# Mutating a nanobody interface against an Enterobacter DUF1883 protein

The starting design is a 118-residue nanobody modelled against a DUF1883 domain-containing protein from Enterobacter bugandensis. All structures and effects on binding reported here come from computation, not experiment. Numbering is sequential along each chain, with no antibody scheme applied.

Target sequence: MDNVVAEKLFLKENDGVRVNSNDRCAIFLLNDFELNSFISALKRGMLTPVYQSTPVEVFSPSSEIWNVVICFQGAARKIRFNMERIESLD

Starting design: QVQLVESGGGLVQAGGSLRLSCAASRSTFTILTMGWYRQAPGKQRELVADITSDGSTNYADSVKGRFTIARDNAKNTAYLQMNSLKPEDTAVYYCNAILERDSLLLLWGQGTQVTVSS

The predicted pose of the binder on its target:
């Protein structure tokens, strides 16, 4: 069972996303080049996210299309979450 | 693909010295903490030493005064100087790193065997 979801989203530099959930999570902004190797490393146990209680926020370092990868701890029997865009004025 | 490459293990007589190296491959992740854990057969993995990017160190009581951890941030490499080795230091030594890219990640090396003969 995979507690990882990914959604492709354009974010301007300094824009962000906020995740709210009933489960602890970690969020990563990955380009397409990074995505498959990252997921593989998670499945193989080479990388382990440090999960935090929500809300969890991440901010984009550049204007581009990101894969927003949300890794859930998996403690909740049914994971519920939402994702909100955070827009920067600058 | 970030990974840790460990080296420097081997067989040494009691009282001898070894220097372990752990190099992190280049990546977009920031390396906050690097360190070493060890696991002897039938025992749980235990912290040996770690070092933060600003140079703060932490040592297990069993190695304090004998082991020294150091870090070269330009090379993304940590070193563990192990002096006055005892047979009780025999274990597989695992490099570990705490990475930051948005959220935090733990990364583990594959381990290197250190064997101290009496």
């Amino acid at each position: 069972m995979d507690n990882v979801v990914a959604e492709k989203l354009f974010l301007k530099e300094n824009d962000g996303v906020r995740v709210n959930s009933n489960d602890r999570c970690a969020i990563f902004l990955l380009n397409d080049f990074e995505l498959n190797s990252f997921i593989s490393a998670l499945k193989r146990g080479m990388l382990t996210p440090v999960y935090q209680s929500t809300p969890v926020e991440v901010f984009s370092p550049s204007s581009e299309i990101w894969n927003v990868v949300i890794c859930f701890q998996g403690a909740a029997r049914k994971i519920r979450f939402n994702m909100e865009r955070i827009e920067s004025l600058d | 693909q970030v990974q840790l490459v460990e080296s420097g293990g081997g067989l040494v007589q009691a009282g001898g010295s070894l220097r372990l190296s752990c190099a992190a491959s280049r990546s977009t992740f920031t390396i906050l903490t690097m360190g070493w854990y060890r696991q002897a057969p039938g025992k749980q993995r235990e912290l040996v030493a770690d070092i933060t990017s600003d140079g703060s160190t932490n040592y297990a009581d069993s190695v304090k005064g004998r082991f020294t951890i150091a870090r070269d941030n330009a090379k993304n490499t940590a070193y563990l100087q192990m002096n006055s080795l005892k047979p009780e230091d025999t274990a597989v030594y695992y490099c570990n790193a705490i990475l930051e890219r948005d959220s935090l990640l733990l990364l583990w090396g594959q381990g290197t065997q250190v064997t101290v003969s009496s």

The binder's CDR3 makes most of the contacts. Its Arg101, Asp102 and Ser103 lie along the target strand from Ala26 to Leu29, and its leucines at 104 to 107 follow the target from Val50 to Leu47. In CDR1, Thr28 hydrogen-bonds to Glu34 and Phe29 rests against Phe38, both on a target helix.

## 1. L104A

Binder Leu104 lies against target Val50 and pairs with it through the backbone. The L104A mutant shows reduced predicted binding. Alanine keeps both interactions, and binder Gln1 now touches target Ser37. The smaller side chain may bury less hydrophobic surface. The starting design remains the running best.

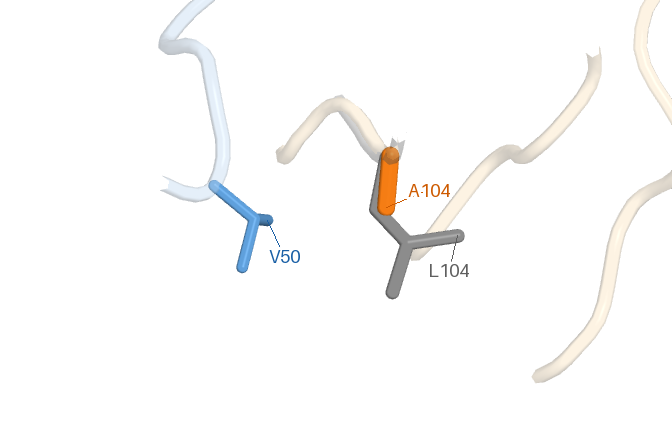
L104A beside target Val50, with the old side chain in gray, the new one in orange and target residues in blue. Dashes in these pictures mark polar contacts in a single prediction; the text goes by what most predictions agree on, which may be fewer bonds.

## 2. R101V, D102I and L107W

In CDR3, Arg101 and Asp102 hydrogen-bond to the backbone of target Leu29. Arg101 also forms a salt bridge with target Glu34, Asp102 contacts target Phe28, Leu29 and Val58, and Leu107 touches target Leu47. Together, the mutations severely compromise predicted affinity, and no reliable pose emerges. Valine and isoleucine cannot make side-chain hydrogen bonds, and tryptophan adds bulk, but these possible causes cannot be separated.

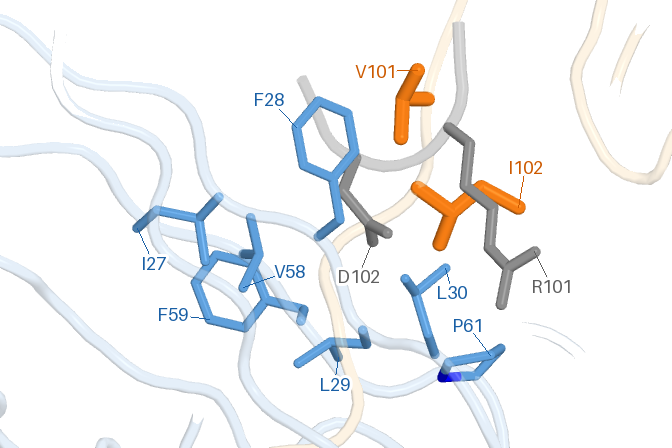
R101V and D102I laid onto the earlier design's pose, near target Phe28, Leu29 and Val58.

## 3. S103N

Binder Ser103 sits against target Ala26 and Phe28 and bonds to the backbone of Ile27 through both its side chain and its main chain. In the S103N mutant, predicted recognition of the target is poorer. Asparagine keeps the packing and a bond to Ile27, but the main-chain pairing disappears. Losing it with nothing in exchange may explain the decline, and serine stays.

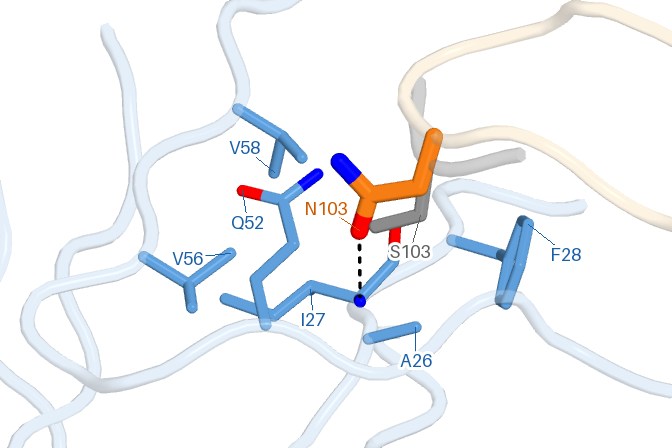
S103N with target Ala26, Ile27 and Phe28.

## 4. I98L, L104A and L105F

Binder Ile98 has no stable target contact, Leu104 pairs with target Val50, and Leu105 sits among target Phe28, Phe38, Leu47 and Pro49. This mutant is predicted to bind better and becomes the running best, carrying all three mutations forward.

Leu98 grazes Val50, and Ala104 keeps the leucine's contacts. Phe105 meets Phe28, Phe38 and Leu47 but not Pro49. Binder Gln110 gains contact with target Met46, while Leu106 leaves Val50. An aromatic ring plausibly suits this hydrophobic patch, although no mutant isolates L105F. Since L104A alone is unfavorable, the gain probably involves the other changes.

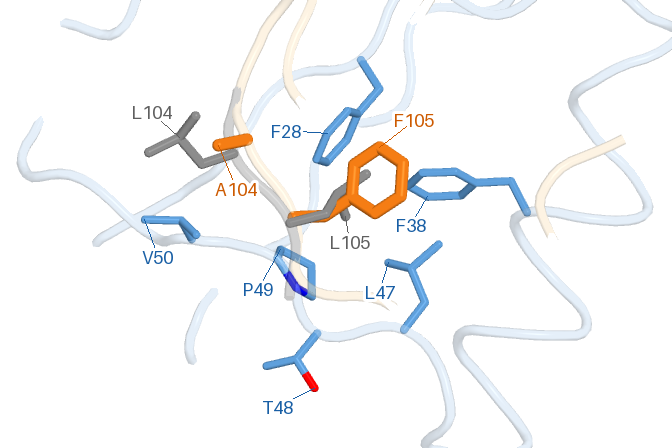
L105F and L104A with target Phe28, Phe38, Leu47 and Val50.

## 5. D102N

Binder Asp102 contacts target Phe28, Leu29 and Val58 and hydrogen-bonds to the Leu29 backbone. The computed effect of D102N on binding is about neutral. Asparagine reproduces these contacts, suggesting that shape and hydrogen bonding matter more here than charge. The running best keeps aspartate.

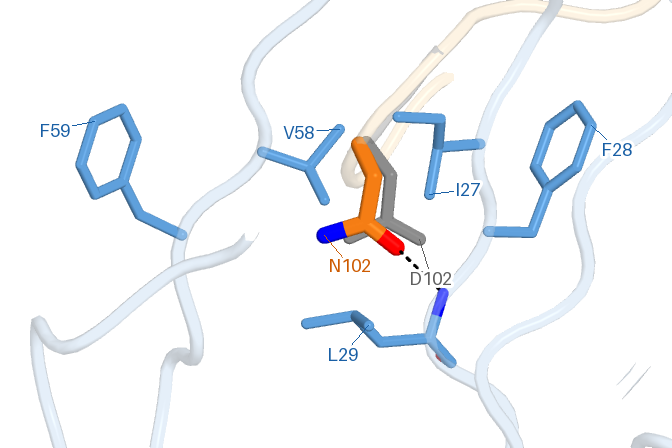
D102N with target Phe28, Leu29 and Val58.

## 6. R101Q, F105Y and L106G

Binder Arg101 engages target Leu29 and Glu34, Phe105 occupies the hydrophobic patch, and Leu106 pairs with the backbone of target Thr48. Modelled binding deteriorates sharply after these mutations. Gln101 keeps the Leu29 bond but loses the salt bridge, and Tyr105 loses target Phe38. Gly106 retains the pairing and adds a bond to Thr48, yet its flexibility may destabilize the loop. No single mutation can be blamed, and none is kept.

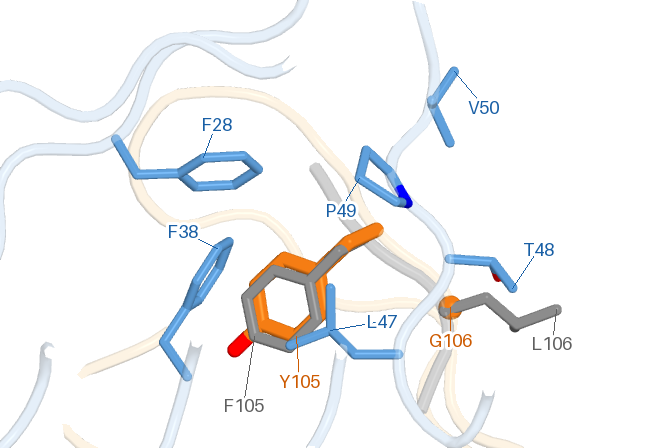
F105Y and L106G with target Phe28, Phe38, Leu47 and Thr48.

## 7. F105A

The ring of binder Phe105 lies against target Phe28, Phe38 and Leu47. The F105A mutant shows greatly reduced predicted binding and cannot be placed with confidence. A methyl group probably leaves the patch unfilled, which points to position 105 as a hydrophobic anchor.

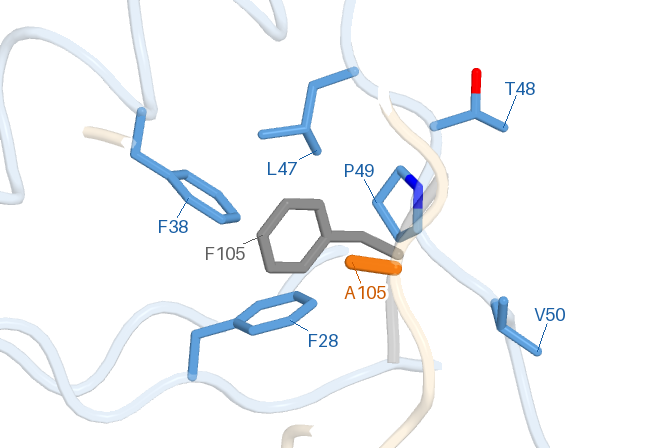
F105A laid onto the earlier design's pose, near target Phe28, Phe38 and Leu47.

## 8. S103R

Binder Ser103 nestles against target Ala26 and Phe28 while bonding to Ile27. The S103R mutation heavily compromises predicted affinity, leaving no dependable pose. A long, charged side chain is probably hard to accommodate so close to the target strand.

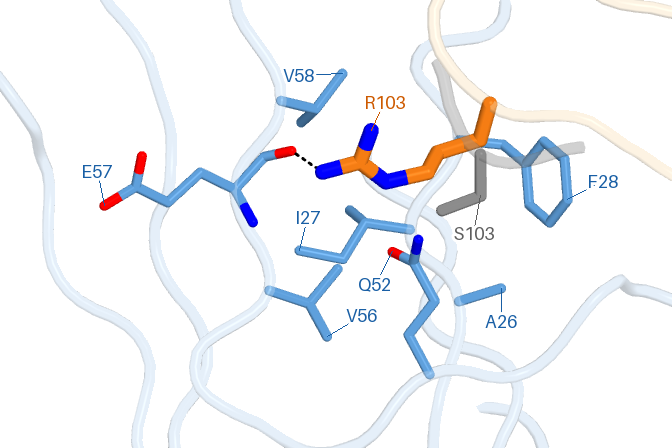
S103R with target Ala26, Ile27, Phe28 and Glu57.

## 9. L98I, F105Y and L106G

Binder Leu98 brushes target Val50, Phe105 fills the hydrophobic patch, and Leu106 pairs with target Thr48. Predicted recognition is poorer in this mutant, so the running best stands. Ile98 and Gly106 preserve their predecessors' contacts, while Tyr105 again loses target Phe38. The decline is milder than in mutant 6, which hints that Arg101 is useful, although the two also differ at position 98.

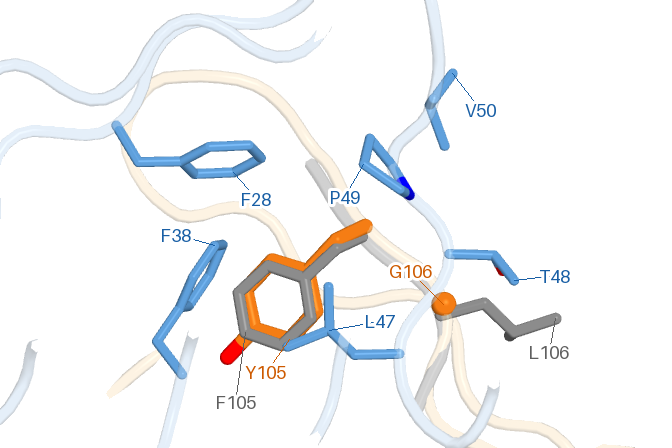
F105Y and L106G with target Phe38, Leu47, Thr48 and Val50.

## 10. F105Y

Here binder Phe105, which contacts target Phe28, Phe38 and Leu47, changes alone. The mutant is predicted to bind about as well as the running best and does not replace it. Tyrosine keeps all these contacts, and binder Phe29 gains one with target Phe28. The hydroxyl appears tolerated, so the declines in mutants 6 and 9 probably involve their other mutations, with the shared L106G a likely contributor.

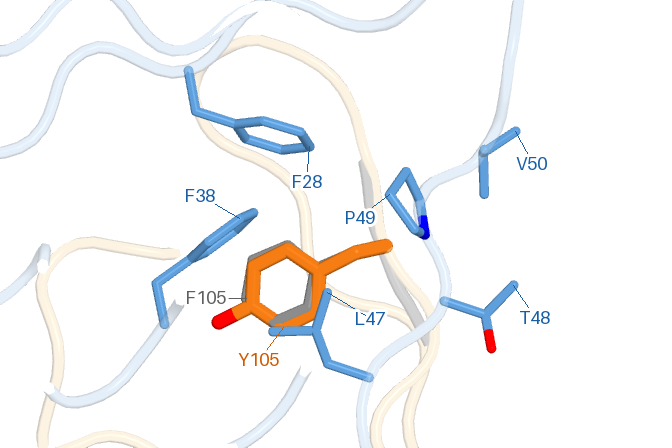
F105Y with target Phe28, Phe38 and Leu47.

## 11. F105H

Histidine replaces binder Phe105 in the same patch of target Phe28, Phe38 and Leu47. The computed effect is strongly unfavorable for binding, and the pose becomes uncertain. Histidine is smaller and more polar than phenylalanine or tyrosine, so aromaticity alone seems insufficient.

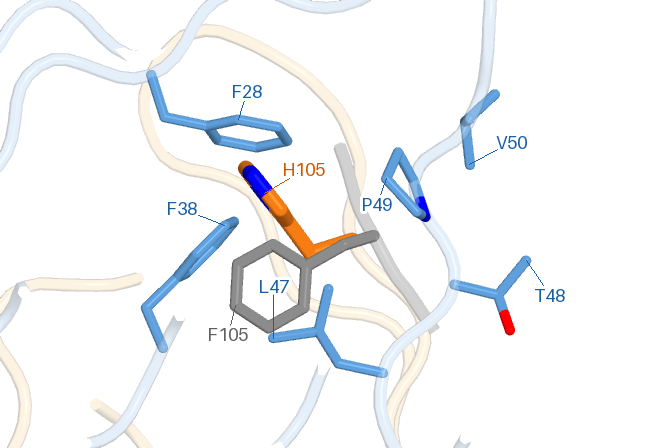
F105H laid onto the earlier design's pose, near target Phe28, Phe38 and Leu47.

## 12. T28H, R101I and S103G

In the running best, binder Thr28 only skims target Glu34, Arg101 engages target Leu29 and Glu34, and Ser103 bonds to target Ile27. Modelled binding deteriorates greatly, with no credible pose. Removing the polar side chains at 101 and 103 may detach CDR3 from the target strand, but T28H could also contribute.

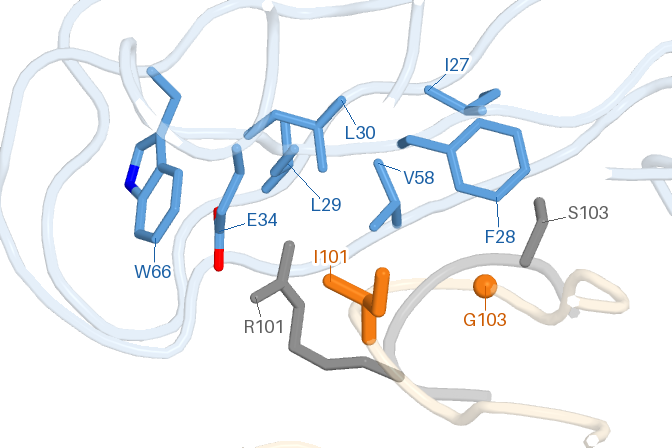
S103G and R101I with target Ile27, Phe28, Leu29 and Glu34.

## 13. F29I

Phe29 in the binder's CDR1 makes only light contact with target Leu30 and Glu34. The F29I mutant shows far weaker predicted binding and no settled pose. Such slight contacts do not explain the size of the loss. The ring may instead support the shape of CDR1 or the neighboring CDR3.

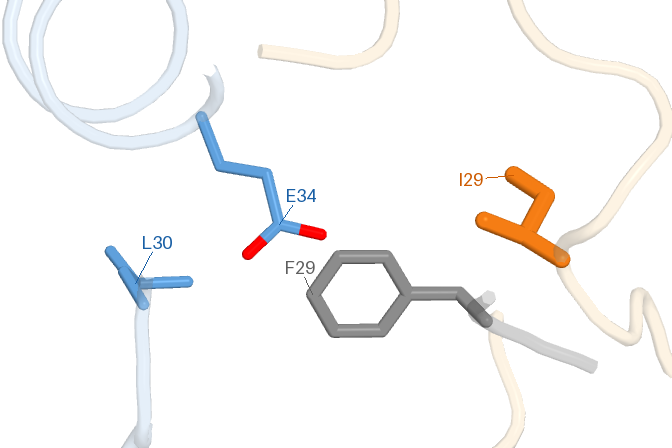
F29I laid onto the earlier design's pose, near target Leu30 and Glu34.

## 14. L99F

Leu99 in the binder's CDR3 has no persistent contact with the target. The L99F mutation boosts predicted affinity and is carried into a new running best.

Phe99 makes no steady contact either, but framework Val2 now rests against target Glu34 and Phe38. Binder Arg101 loses its salt bridge and Gln110 leaves target Met46. The benefit is probably indirect, perhaps through packing within the binder that shifts how it sits. The salt bridge appears dispensable in this arrangement.

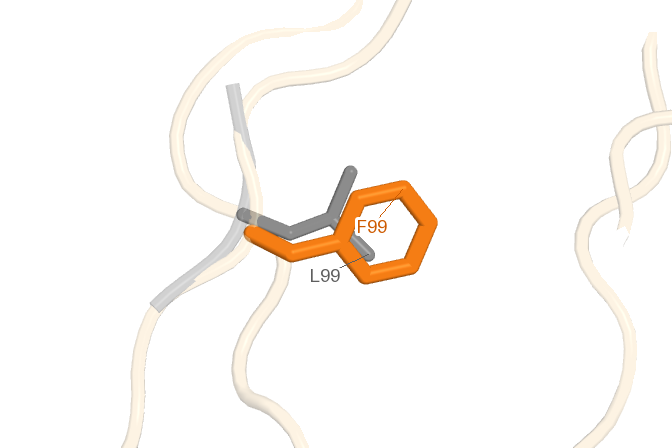
L99F, with no target residue close enough to be drawn.

## 15. D102T, S103N and F105M

Binder Asp102 and Ser103 bond to the backbone of target Leu29 and Ile27, respectively, and Phe105 occupies the hydrophobic patch. Predicted recognition is much poorer in this mutant, and it is not retained.

Thr102 bonds to Ile27 instead of Leu29 and loses target Phe28. Asn103 keeps its packing but makes no hydrogen bond, while Met105 touches the same residues as the ring it replaces. Binder Val2 leaves the helix, and the Arg101 salt bridge and Gln110 contact return. Disrupted bonding along the strand is a plausible cause, though the individual effects are unresolved.

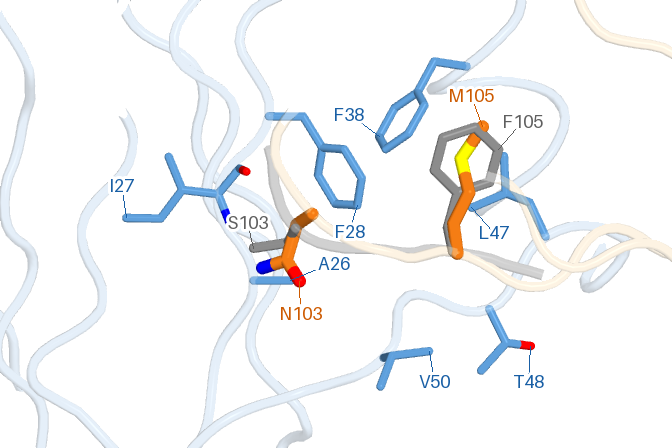
S103N and F105M with target Ala26, Ile27, Phe28, Phe38 and Leu47.

## 16. T28N

Binder Thr28 hydrogen-bonds to target Glu34 in the running best. The T28N mutant is predicted to bind about equally well, and threonine stays. Asparagine only grazes Glu34, but binder Arg101 regains its salt bridge there and Gln110 returns to target Met46. These gains may offset the lost bond.

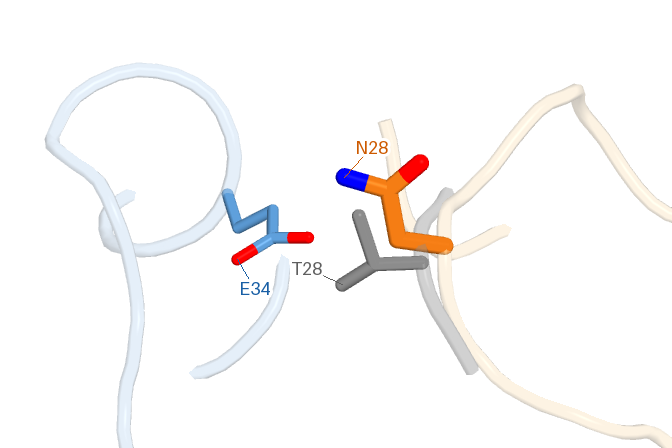
T28N beside target Glu34.

## 17. S103N

Binder Ser103 still contacts target Ala26 and Phe28 and bonds to Ile27, but the design now carries I98L, L99F, L104A and L105F. In this background, the computed effect of S103N is favorable for binding, and the mutant becomes the running best.

Asn103 again gives up the main-chain pairing, but now packs against Ile27 and hydrogen-bonds to the backbones of both Ile27 and target Glu57. Binder Ser27 and Thr28 also settle against target Glu34. The amide appears to bridge two target strands, which it does not do in mutants 3 or 15. Its value therefore seems to depend on the surrounding loop.

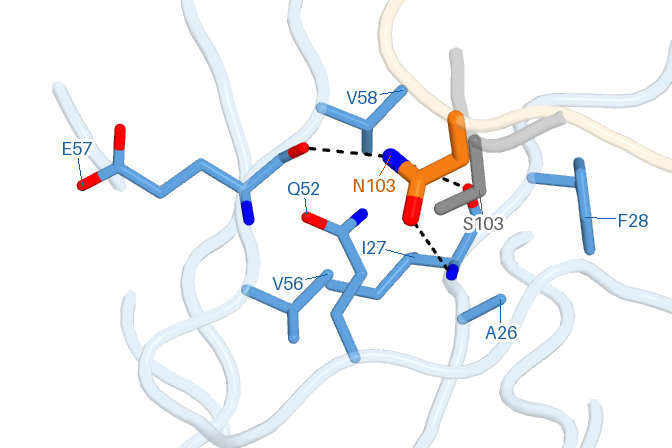
S103N with target Ala26, Ile27, Phe28 and Glu57.

## 18. D102E

Binder Asp102 now lies against target Val58 and bonds to the backbone of target Phe59. Modelled binding deteriorates after D102E, so aspartate stays. Glutamate keeps Val58 but contacts and bonds to target Leu29 instead of Phe59. Binder Asn103 loses its Glu57 bond and Ile27 packing, and Ser27 leaves target Glu34, although the Arg101 salt bridge and Gln110 contact reappear. The extra methylene probably displaces the loop enough to break the bridge between strands.

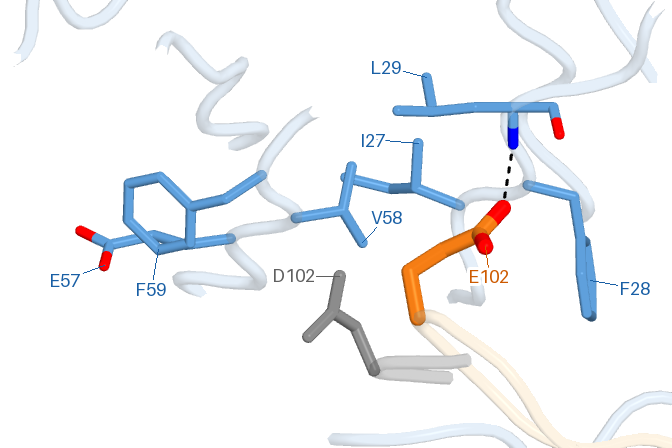
D102E with target Leu29, Glu57, Val58 and Phe59.

## The resulting design

The best design overall is mutant 17, which carries I98L, L99F, S103N, L104A and L105F. It is predicted to bind far better than the starting design, with a confidently modelled interface.

Final sequence: QVQLVESGGGLVQAGGSLRLSCAASRSTFTILTMGWYRQAPGKQRELVADITSDGSTNYADSVKGRFTIARDNAKNTAYLQMNSLKPEDTAVYYCNALFERDNAFLLWGQGTQVTVSS

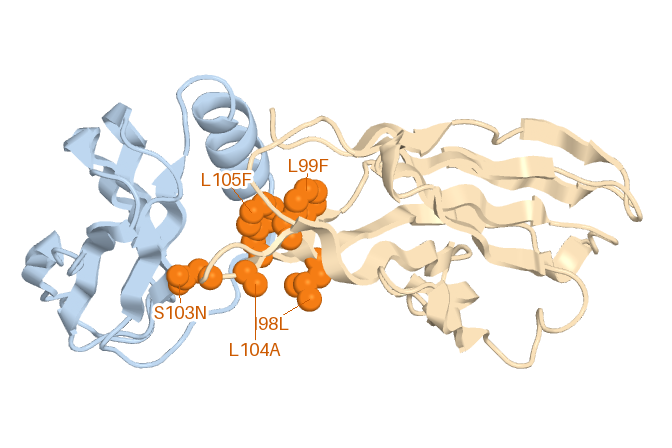
The whole final complex, with the target in pale blue, the binder in pale orange and the side chains that differ from the start as orange spheres.

## What the target wants from a binder

The predictions favor a large hydrophobic ring at binder position 105, set against target Phe28, Phe38 and Leu47. Phenylalanine and tyrosine both serve, whereas alanine and histidine are strongly disfavored. Around this anchor, binder residues 104, 106 and 108 pair with the backbone of target Val50, Thr48 and Met46, and Leu107 covers Leu47. Glycine at 106 is suspect, though never tested alone.

Along the target strands, the predictions favor compact polar side chains that bond to backbone groups. Position 102 takes aspartate, or asparagine in the background tested, but disfavors the longer glutamate. Position 103 takes serine, or asparagine where it can reach both target Ile27 and Glu57, and arginine is best avoided there. Arg101 is worth keeping for its bond to target Leu29, although its salt bridge is optional and every replacement came with other mutations.

At the target helix, binder Val2, Ser27 and Thr28 surround Glu34, and position 28 tolerated asparagine. The predictions also favor phenylalanine at binder positions 29 and 99, where its value exceeds what direct contact explains and may lie in holding the loops in place.